A nanobody against a DUF721 domain protein, one mutation at a time

The target is a DUF721 domain-containing protein from the bacterium Capnocytophaga, and the sequence used here may be only one domain of it.

Target sequence: MSSYNLRYNSETPLKDVILAIFKRYNLNYGIDKVRVKEAWVEVMGKTIVRYTVNVRLQGSRLYVTLNNASLREDLNYGKSKLVNMLNEHLQKEVVKDIIFL

The binder is a nanobody, a single antibody domain that reaches its target mainly through three loops, CDR1, CDR2 and CDR3.

Starting nanobody: QVQLQESGGGLVQAGGSLRLSCAASGGISSIRVLAWFRQAPGKAREFAAGIGRINTPTDYEDSVKGRFTISRDNAKNTMYLQMNSLKPEDTAVYYCAAKVRGPLDPRLEEEDVAYWGKGTQVTVSS

In silico complex, binder last:
Amino acid sequence: MSSYNLRYNSETPLKDVILAIFKRYNLNYGIDKVRVKEAWVEVMGKTIVRYTVNVRLQGSRLYVTLNNASLREDLNYGKSKLVNMLNEHLQKEVVKDIIFL
Amino acid sequence: QVQLQESGGGLVQAGGSLRLSCAASGGISSIRVLAWFRQAPGKAREFAAGIGRINTPTDYEDSVKGRFTISRDNAKNTMYLQMNSLKPEDTAVYYCAAKVRGPLDPRLEEEDVAYWGKGTQVTVSS
Repeated sequence: MSSYNLRYNSETPLKDVILAIFKRYNLNYGIDKVRVKEAWVEVMGKTIVRYTVNVRLQGSRLYVTLNNASLREDLNYGKSKLVNMLNEHLQKEVVKDIIFL
Repeated sequence: QVQLQESGGGLVQAGGSLRLSCAASGGISSIRVLAWFRQAPGKAREFAAGIGRINTPTDYEDSVKGRFTISRDNAKNTMYLQMNSLKPEDTAVYYCAAKVRGPLDPRLEEEDVAYWGKGTQVTVSS
């Protein structure tokens, strides 16, 4: 029938598995922070990037600081399409919302 | 897969106005930038105006800046070029152009263009 006989302290191996999962999650999130900034540059292009002061990912929200109020309003109007374009470029659902500052 | 149809061209006196339309159909969700190019007799086809999919900043060639206004109606999948204060030098075939890959910069080169319309003639008489 079953052959899953563990002779070791199962609490120790479980903690190691949990820590490995946690470390992998943090590494992937760190990679996503870098990749999303690169995606912004490649998706938006030179014209929009020229007005971009800062891009940072916090959780699944992307905070983008723009130094042009008219551009900020225009991009905010279309932000759902921007989210889709960024995630398509990343081939992963990294961003759920963009906050323009 | 994307089809572009221009309309609104014609003959107009110098100082007059025309409004060009470009209706897009087919795989329109792939369009990143829509633009107008123009080709005057004996000259290369040149960028005139461009606009991004998400109402990004527009861009214009210097010779038309202040006189031409590009816009789009996303509900109708139609791009417009309002041409005011027309000059004989604006006489050209105007082409609708679509870019489907790359960044949202509204200024295009010919090699950025994936789909072209057939063109519409604009003639400005003195």

Residues are numbered sequentially along each chain, so nanobody positions may differ from standard antibody numbering. Everything said here about binding, from contacts to outcomes, comes from computed structure predictions and not from laboratory measurement.

The site on the target is mostly helical. One part runs from Glu42 to Ile48, interrupted by a loop at Gly45. The other lies on helical residues between Leu71 and Glu88. Together they offer greasy side chains (Met44, Ile48, Leu75, Leu82, Met85) edged with charged ones (Lys46, Asp74, Lys81). In the starting model, the binder's CDR3 covers the first part, with Leu104 and Asp105 making most of the contacts. CDR2 spans both parts, and Arg32 in CDR1 rests on the target's Met85. Each variant below is compared with the parent, meaning the best design so far.

The first variant carries two mutations, proline 57 to arginine in CDR2 and proline 103 to leucine in CDR3. In the parent, Pro57 sits against the target's Thr47 and Ile48, while Pro103 touches Gly45. The predicted effect is negative, and the parent stays. Neither new side chain settles into a reliable position. Arginine's size and charge may suit the spot beside Ile48 poorly, but the two changes can't be separated.

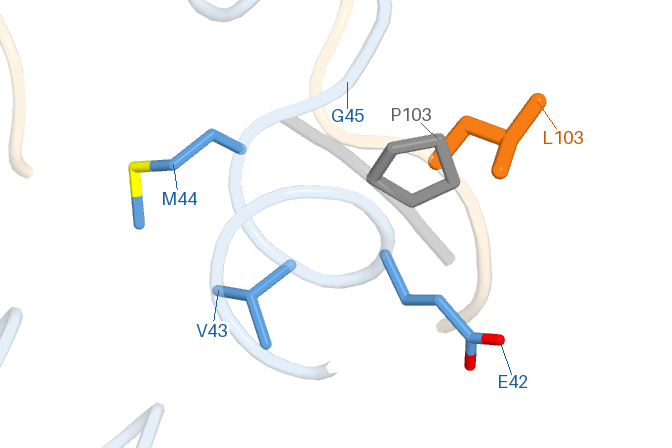
Proline 103 to leucine near the target's Glu42, Val43, Met44 and Gly45, with the old side chain gray, the new one orange and target residues blue, laid onto the parent's pose. Each close-up shows one of several predicted models, with close polar atoms joined by dashes; the text counts only contacts that most of the models share.

Next come asparagine 55 to arginine in CDR2 and leucine 104 to phenylalanine in CDR3. Asn55 has no lasting contact with the target. Leu104 is busier: its backbone hydrogen-bonds with the backbone of Val43, and its side chain packs against Met44 and Met85. This pair has a negative predicted effect, so the parent is kept. The model places neither new residue with confidence. Phenylalanine is bulkier than leucine and may not fit the same space, though arginine 55 could also be to blame.

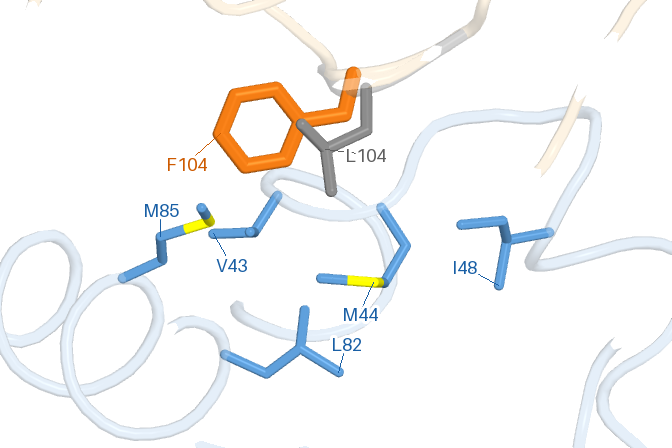
Leucine 104 to phenylalanine, shown with the target's Val43, Met44, Ile48, Leu82 and Met85.

A single mutation follows at the same CDR3 position, leucine 104 to tyrosine. The residue being replaced is again the one paired with Val43 and packed on Met44 and Met85. The parent remains in place, because the predicted effect is negative. No dependable contacts can be assigned to the tyrosine. It is larger and more polar than leucine, which may make it hard to accommodate in this parent.

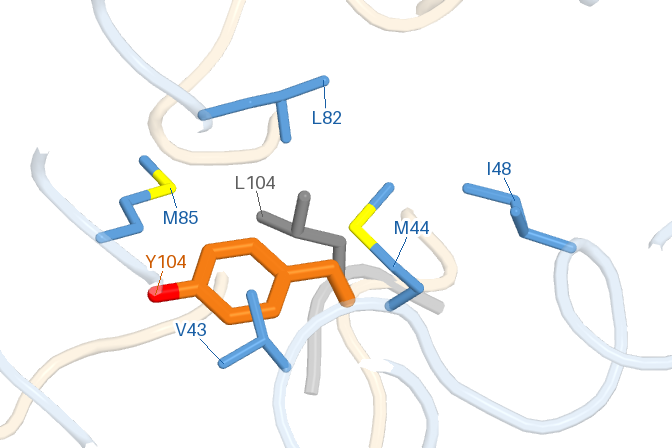
Leucine 104 to tyrosine, shown with the target's Val43, Met44, Ile48, Leu82 and Met85.

Leucine 104 to isoleucine is a gentler swap, again removing the side chain that leans on Met44 and Met85. Its predicted effect is negative too, and the parent is unchanged. The isoleucine's placement is uncertain. Since the two side chains match in size and greasiness, neither property explains the result, and the contacts offer no further clue.

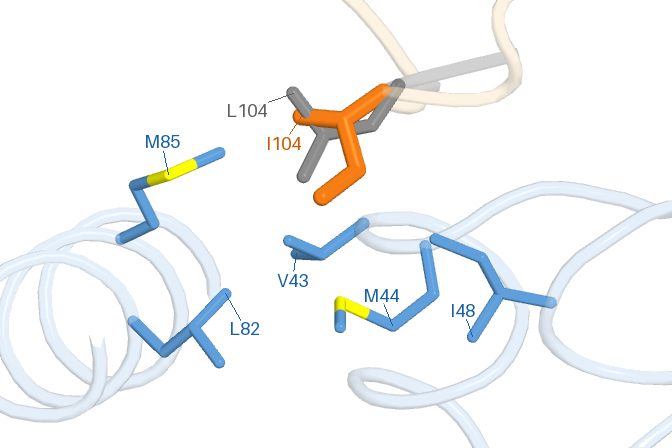
Leucine 104 to isoleucine, shown with the target's Val43, Met44, Ile48, Leu82 and Met85.

Two neighbors in CDR2 change together in the next variant: arginine 53 to lysine and isoleucine 54 to threonine. Arg53 lies close to the target's Lys81, a meeting of two positive charges. Ile54 packs on Leu75, Lys81 and Leu82. Here the predicted effect is negative, and neither mutation is carried forward. Both new residues lack a trustworthy pose. Lysine keeps the like charge near Lys81, and threonine is less greasy than isoleucine, so either or both may contribute.

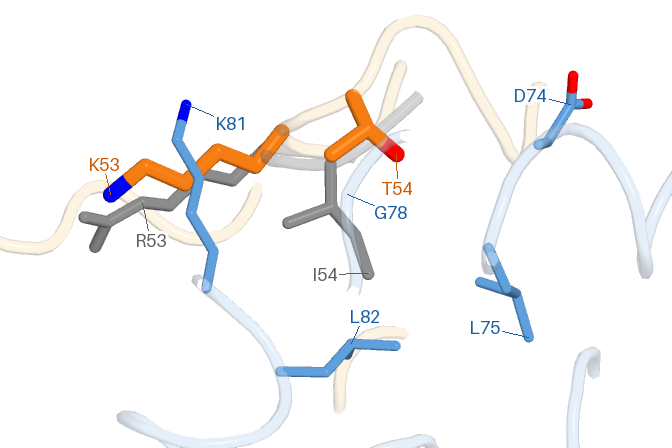
Arginine 53 to lysine and isoleucine 54 to threonine near the target's Asp74, Leu75, Gly78, Lys81 and Leu82, laid onto the parent's pose.

Aspartate 105 to leucine, in CDR3, is tested alone. Asp105 touches Gly45 and Lys46, and its side chain hydrogen-bonds to the backbone of Lys46 and Thr47 and to Thr47's side chain. The variant's predicted effect is negative, leaving the parent as it was. Leucine's position is unresolved. A likely reason is that its side chain cannot form hydrogen bonds, so those made by the aspartate have no replacement.

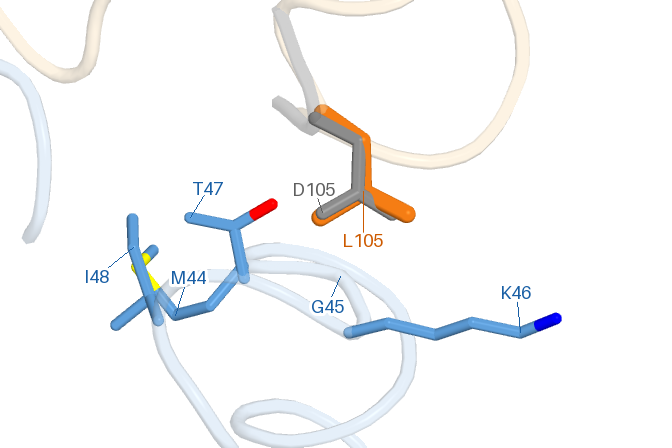
Aspartate 105 to leucine near the target's Met44, Gly45, Lys46, Thr47 and Ile48, laid onto the parent's pose.

Another pair joins asparagine 55 to lysine in CDR2 with proline 103 to tyrosine in CDR3. As before, Asn55 makes no steady contact and Pro103 rests on Gly45. The predicted effect is negative, and the parent carries on. Neither replacement is placed convincingly. Tyrosine is far bulkier than proline and may crowd the area around Gly45, but the added lysine clouds that reading.

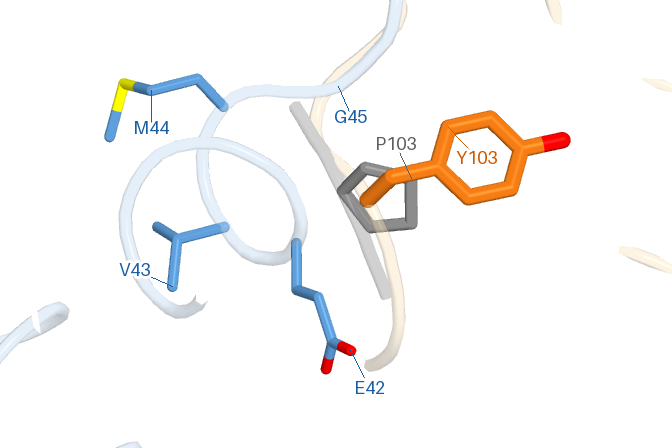
Proline 103 to tyrosine near the target's Glu42, Val43, Met44 and Gly45, laid onto the parent's pose.

Proline 57 to leucine is now combined with leucine 104 to arginine. The first removes the CDR2 contact with Thr47 and Ile48, and the second removes the CDR3 side chain packed on Met44 and Met85. With a negative predicted effect, the pair is set aside. The model is unsure where either new side chain goes. A charged arginine beside two methionines is a plausible problem, though leucine 57 may share the blame.

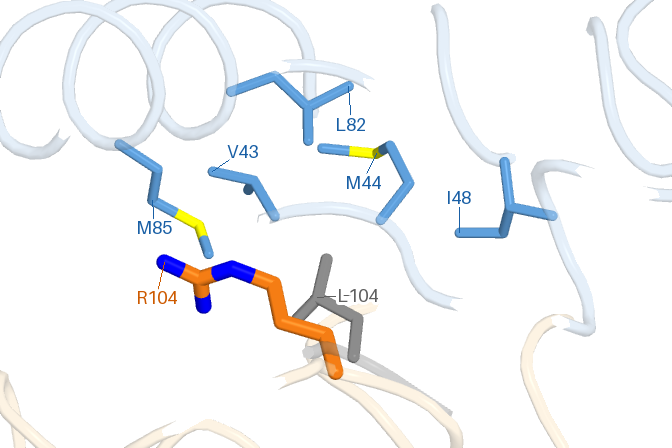
Leucine 104 to arginine near the target's Val43, Met44, Ile48, Leu82 and Met85, laid onto the parent's pose.

Position 105 returns with aspartate 105 to glutamate. The aspartate's hydrogen bonds to Lys46 and Thr47 are at stake, along with its contacts to Gly45 and Lys46. This time the predicted effect is positive, and glutamate 105 becomes part of the parent. The glutamate keeps all of those hydrogen bonds and its contact with Lys46, giving up only the touch on Gly45. Elsewhere, the binder's Ile54 gains contact with Gly78. The longer side chain with the same negative charge probably suits this spot slightly better, since this is the only mutation made.

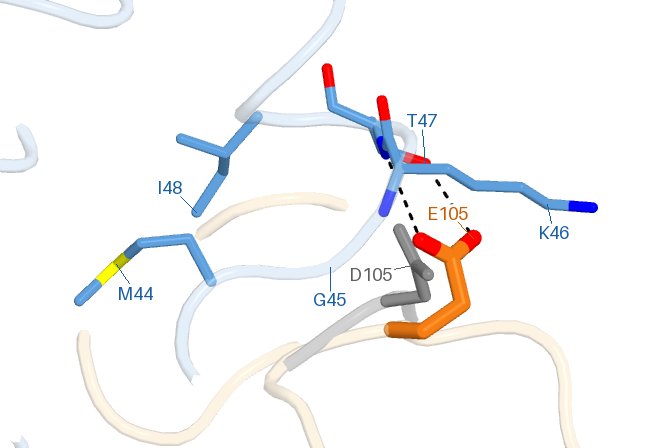
Aspartate 105 to glutamate, shown with the target's Met44, Gly45, Lys46, Thr47 and Ile48.

With glutamate 105 in place, leucine 104 to tyrosine is tried again. Leu104 still pairs with Val43 through its backbone, and it now packs on Ile48 as well as Met44 and Met85. The predicted effect is strongly negative, so leucine stays. Tyrosine again has no reliable pose. The bulk and polarity that may have counted against it earlier could apply here too.

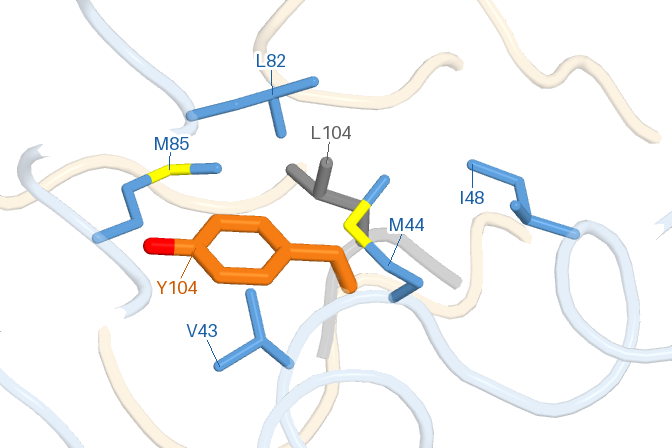
Leucine 104 to tyrosine in the parent with glutamate 105, shown with the target's Val43, Met44, Ile48, Leu82 and Met85.

The next variant changes CDR2 twice, arginine 53 to tryptophan and threonine 56 to serine. Arg53 still faces the like charge of Lys81, and Thr56 packs on the target's Asp74. The predicted effect is positive, and both mutations join the parent. Trp53 now packs on Gly78 and Lys81, while Ser56 keeps the contact with Asp74. In CDR1, the backbones of Ser29 and Ile31 gain hydrogen bonds to Lys81. Ile54, however, loses contact with Leu75, Gly78 and Lys81. Replacing a repelling charge with a large aromatic surface is the likeliest benefit, but the serine's share is unknown.

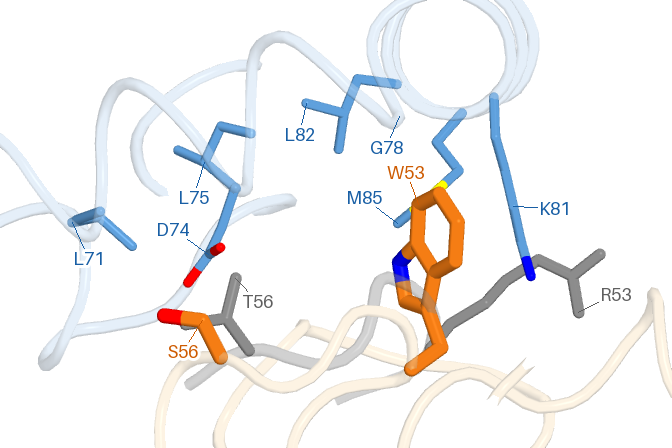
Arginine 53 to tryptophan and threonine 56 to serine, shown with the target's Leu71, Asp74, Leu75, Gly78, Lys81, Leu82 and Met85.

Serine 29 to aspartate in CDR1 is paired with proline 106 to leucine in CDR3. Ser29 offers its backbone hydrogen bond to Lys81, and Pro106 makes only a marginal contact with Thr47. The predicted effect is strongly negative, and the parent keeps both original residues. Neither new residue is confidently placed. An acid near Lys81 might look attractive on charge alone, yet it brings no predicted gain here, and the contacts don't show why.

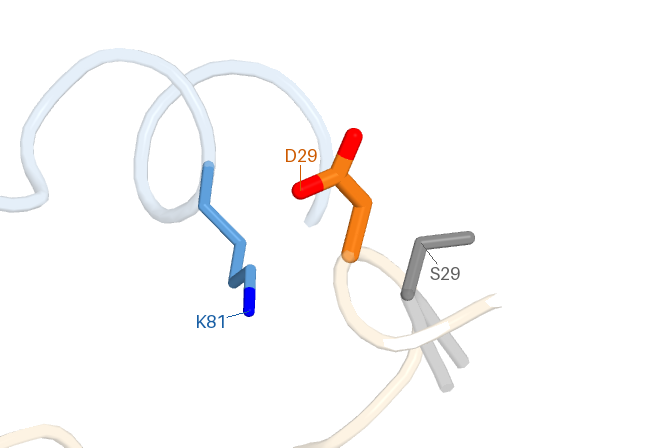
Serine 29 to aspartate, shown with the target's Lys81.

Leucine 104 to tyrosine appears once more, now beside tryptophan 53 and serine 56. In this parent Leu104 holds its backbone pairing with Val43 and packs on Met44 and Ile48, no longer on Met85. The predicted effect is strongly negative, and leucine is retained. The tyrosine remains poorly resolved. Whatever the CDR2 changes supply, they do not appear to make room for the larger side chain.

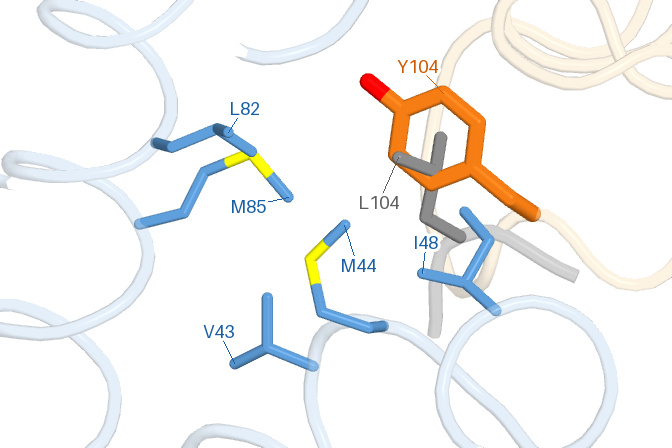
Leucine 104 to tyrosine in the parent with tryptophan 53 and serine 56, shown with the target's Val43, Met44, Ile48, Leu82 and Met85.

Two prolines are replaced together next, proline 57 to leucine and proline 103 to tyrosine. Pro57 still packs on Thr47 and Ile48, while Pro103 only grazes Glu42, Val43 and Gly45. A strongly negative predicted effect means both prolines stay. Neither substitute finds a secure place in the model. Both are larger than proline, so crowding is a reasonable guess, but it can't be pinned on one position.

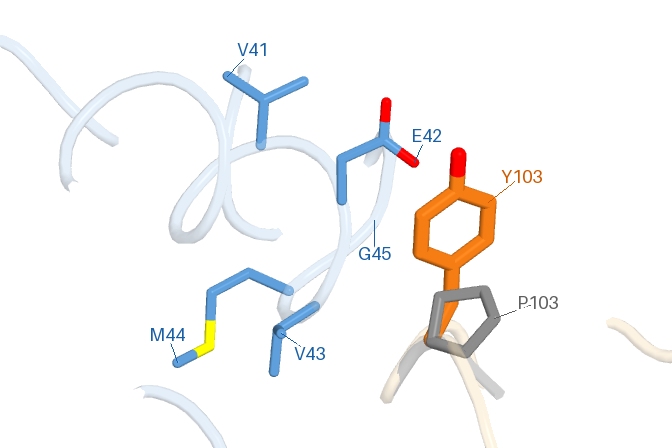
Proline 103 to tyrosine, shown with the target's Val41, Glu42, Val43, Met44 and Gly45.

The following variant combines valine 33 to isoleucine in CDR1 with leucine 104 to tyrosine in CDR3. Val33 has no steady contact with the target, and Leu104 has the same contacts as before: Val43, Met44 and Ile48. The predicted effect is positive, and both mutations enter the parent. Tyr104 keeps the backbone pairing with Val43 and packs on Met44, Ile48 and Met85. Ile54 regains Leu75 and Gly78 and also packs on Leu82. Ile33 itself still doesn't touch the target. Because tyrosine alone had a strongly negative effect in this same parent, isoleucine 33 seems to be what lets it work, perhaps by adding bulk within the binder. Isoleucine 33 is never tested by itself, so the credit belongs to the pair.

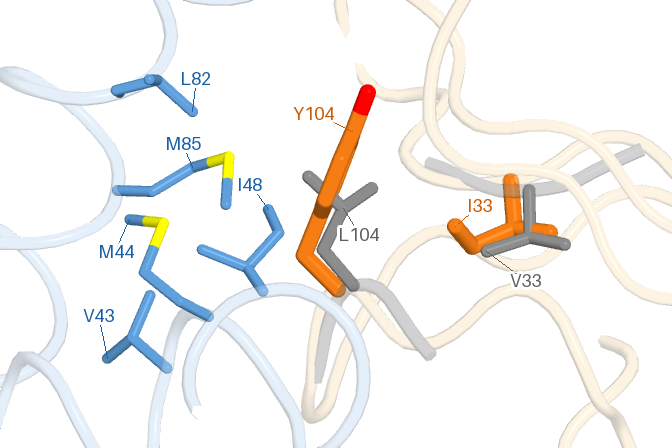
Valine 33 to isoleucine and leucine 104 to tyrosine, shown with the target's Val43, Met44, Ile48, Leu82 and Met85.

Proline 57 to valine and glutamate 105 to leucine are then introduced together. Pro57 covers Thr47 and Ile48, and Glu105 hydrogen-bonds to Lys46 and Thr47. This variant has a strongly negative predicted effect, and the parent is unaltered. Neither new side chain has a credible pose. Losing the glutamate's hydrogen bonds is the likelier cause, in line with the earlier aspartate-to-leucine result, although valine 57 may add to it.

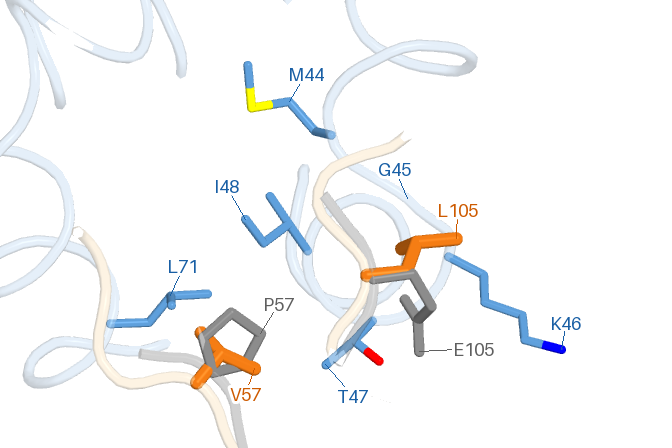
Proline 57 to valine and glutamate 105 to leucine near the target's Met44, Gly45, Lys46, Thr47, Ile48 and Leu71, laid onto the parent's pose.

Tyrosine 104 to phenylalanine removes a single hydroxyl group. Tyr104 currently pairs with Val43 and packs on Met44, Ile48 and Met85. The predicted effect is strongly negative, and tyrosine stays. Phenylalanine is placed clearly, keeping Val43, Met44 and Ile48 but losing Met85. Ile54 also loses Leu75, Gly78 and Leu82, touching Tyr77 instead. The aromatic ring alone is evidently not enough in the model. The polar hydroxyl seems to matter, though the contacts don't reveal how.

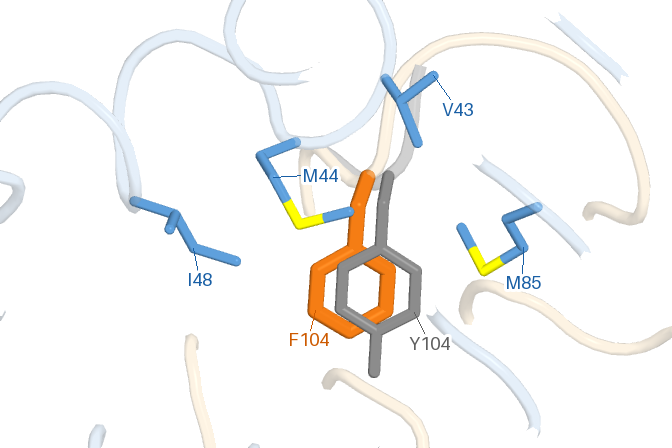
Tyrosine 104 to phenylalanine, shown with the target's Val43, Met44, Ile48 and Met85.

The best design overall is therefore the parent that kept tyrosine 104. It differs from the start by isoleucine 33, tryptophan 53, serine 56, tyrosine 104 and glutamate 105, and its predicted improvement over the start is large.

Final nanobody: QVQLQESGGGLVQAGGSLRLSCAASGGISSIRILAWFRQAPGKAREFAAGIGWINSPTDYEDSVKGRFTISRDNAKNTMYLQMNSLKPEDTAVYYCAAKVRGPYEPRLEEEDVAYWGKGTQVTVSS

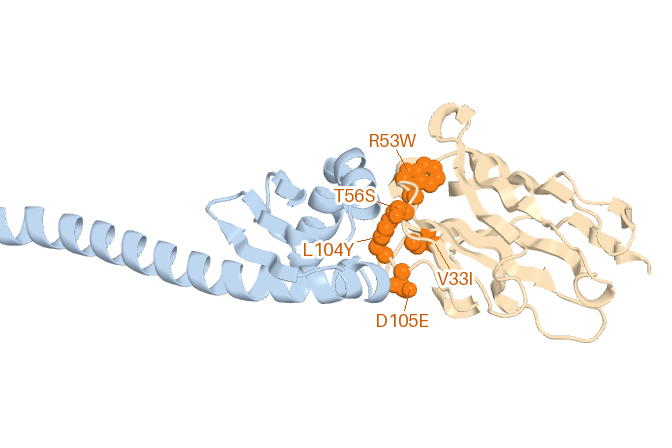
The whole final complex, with the target pale blue, the binder pale orange and the side chains that differ from the start as orange spheres.

What does this target want from a binder? In CDR3, the predictions favor an acid at position 105 that can hydrogen-bond to Lys46 and Thr47. Glutamate does better than aspartate, and leucine fares badly both alone and in company. Position 104 needs a side chain that covers Met44 and Ile48, ideally reaching Met85, while its backbone pairs with Val43. Tyrosine is best there, but only alongside isoleucine 33. Without that partner, leucine is the safer choice. The lesson is that a residue with no target contact can decide whether its neighbor's mutation succeeds.

In CDR2, the predictions favor tryptophan over a positive charge at position 53, close to Lys81, though tryptophan arrived with serine 56. That serine sits well by Asp74, where the final model also gives it a hydrogen bond. A greasy isoleucine at 54 suits the patch around Leu75 and Leu82, but its one replacement, threonine, was tested only alongside lysine 53. In CDR1, the backbones of Ser29 and Ile31 hold Lys81, and Arg32 packs on Met85 and forms a salt bridge with Glu88.

As for what to avoid, the predictions argue against replacing Pro57 or Pro103 with the larger side chains tried, and against adding a positive charge at position 55. Those mutations always came with others, so these are cautions, not firm rules. Whether any of these nanobodies truly binds remains unknown until it is tested.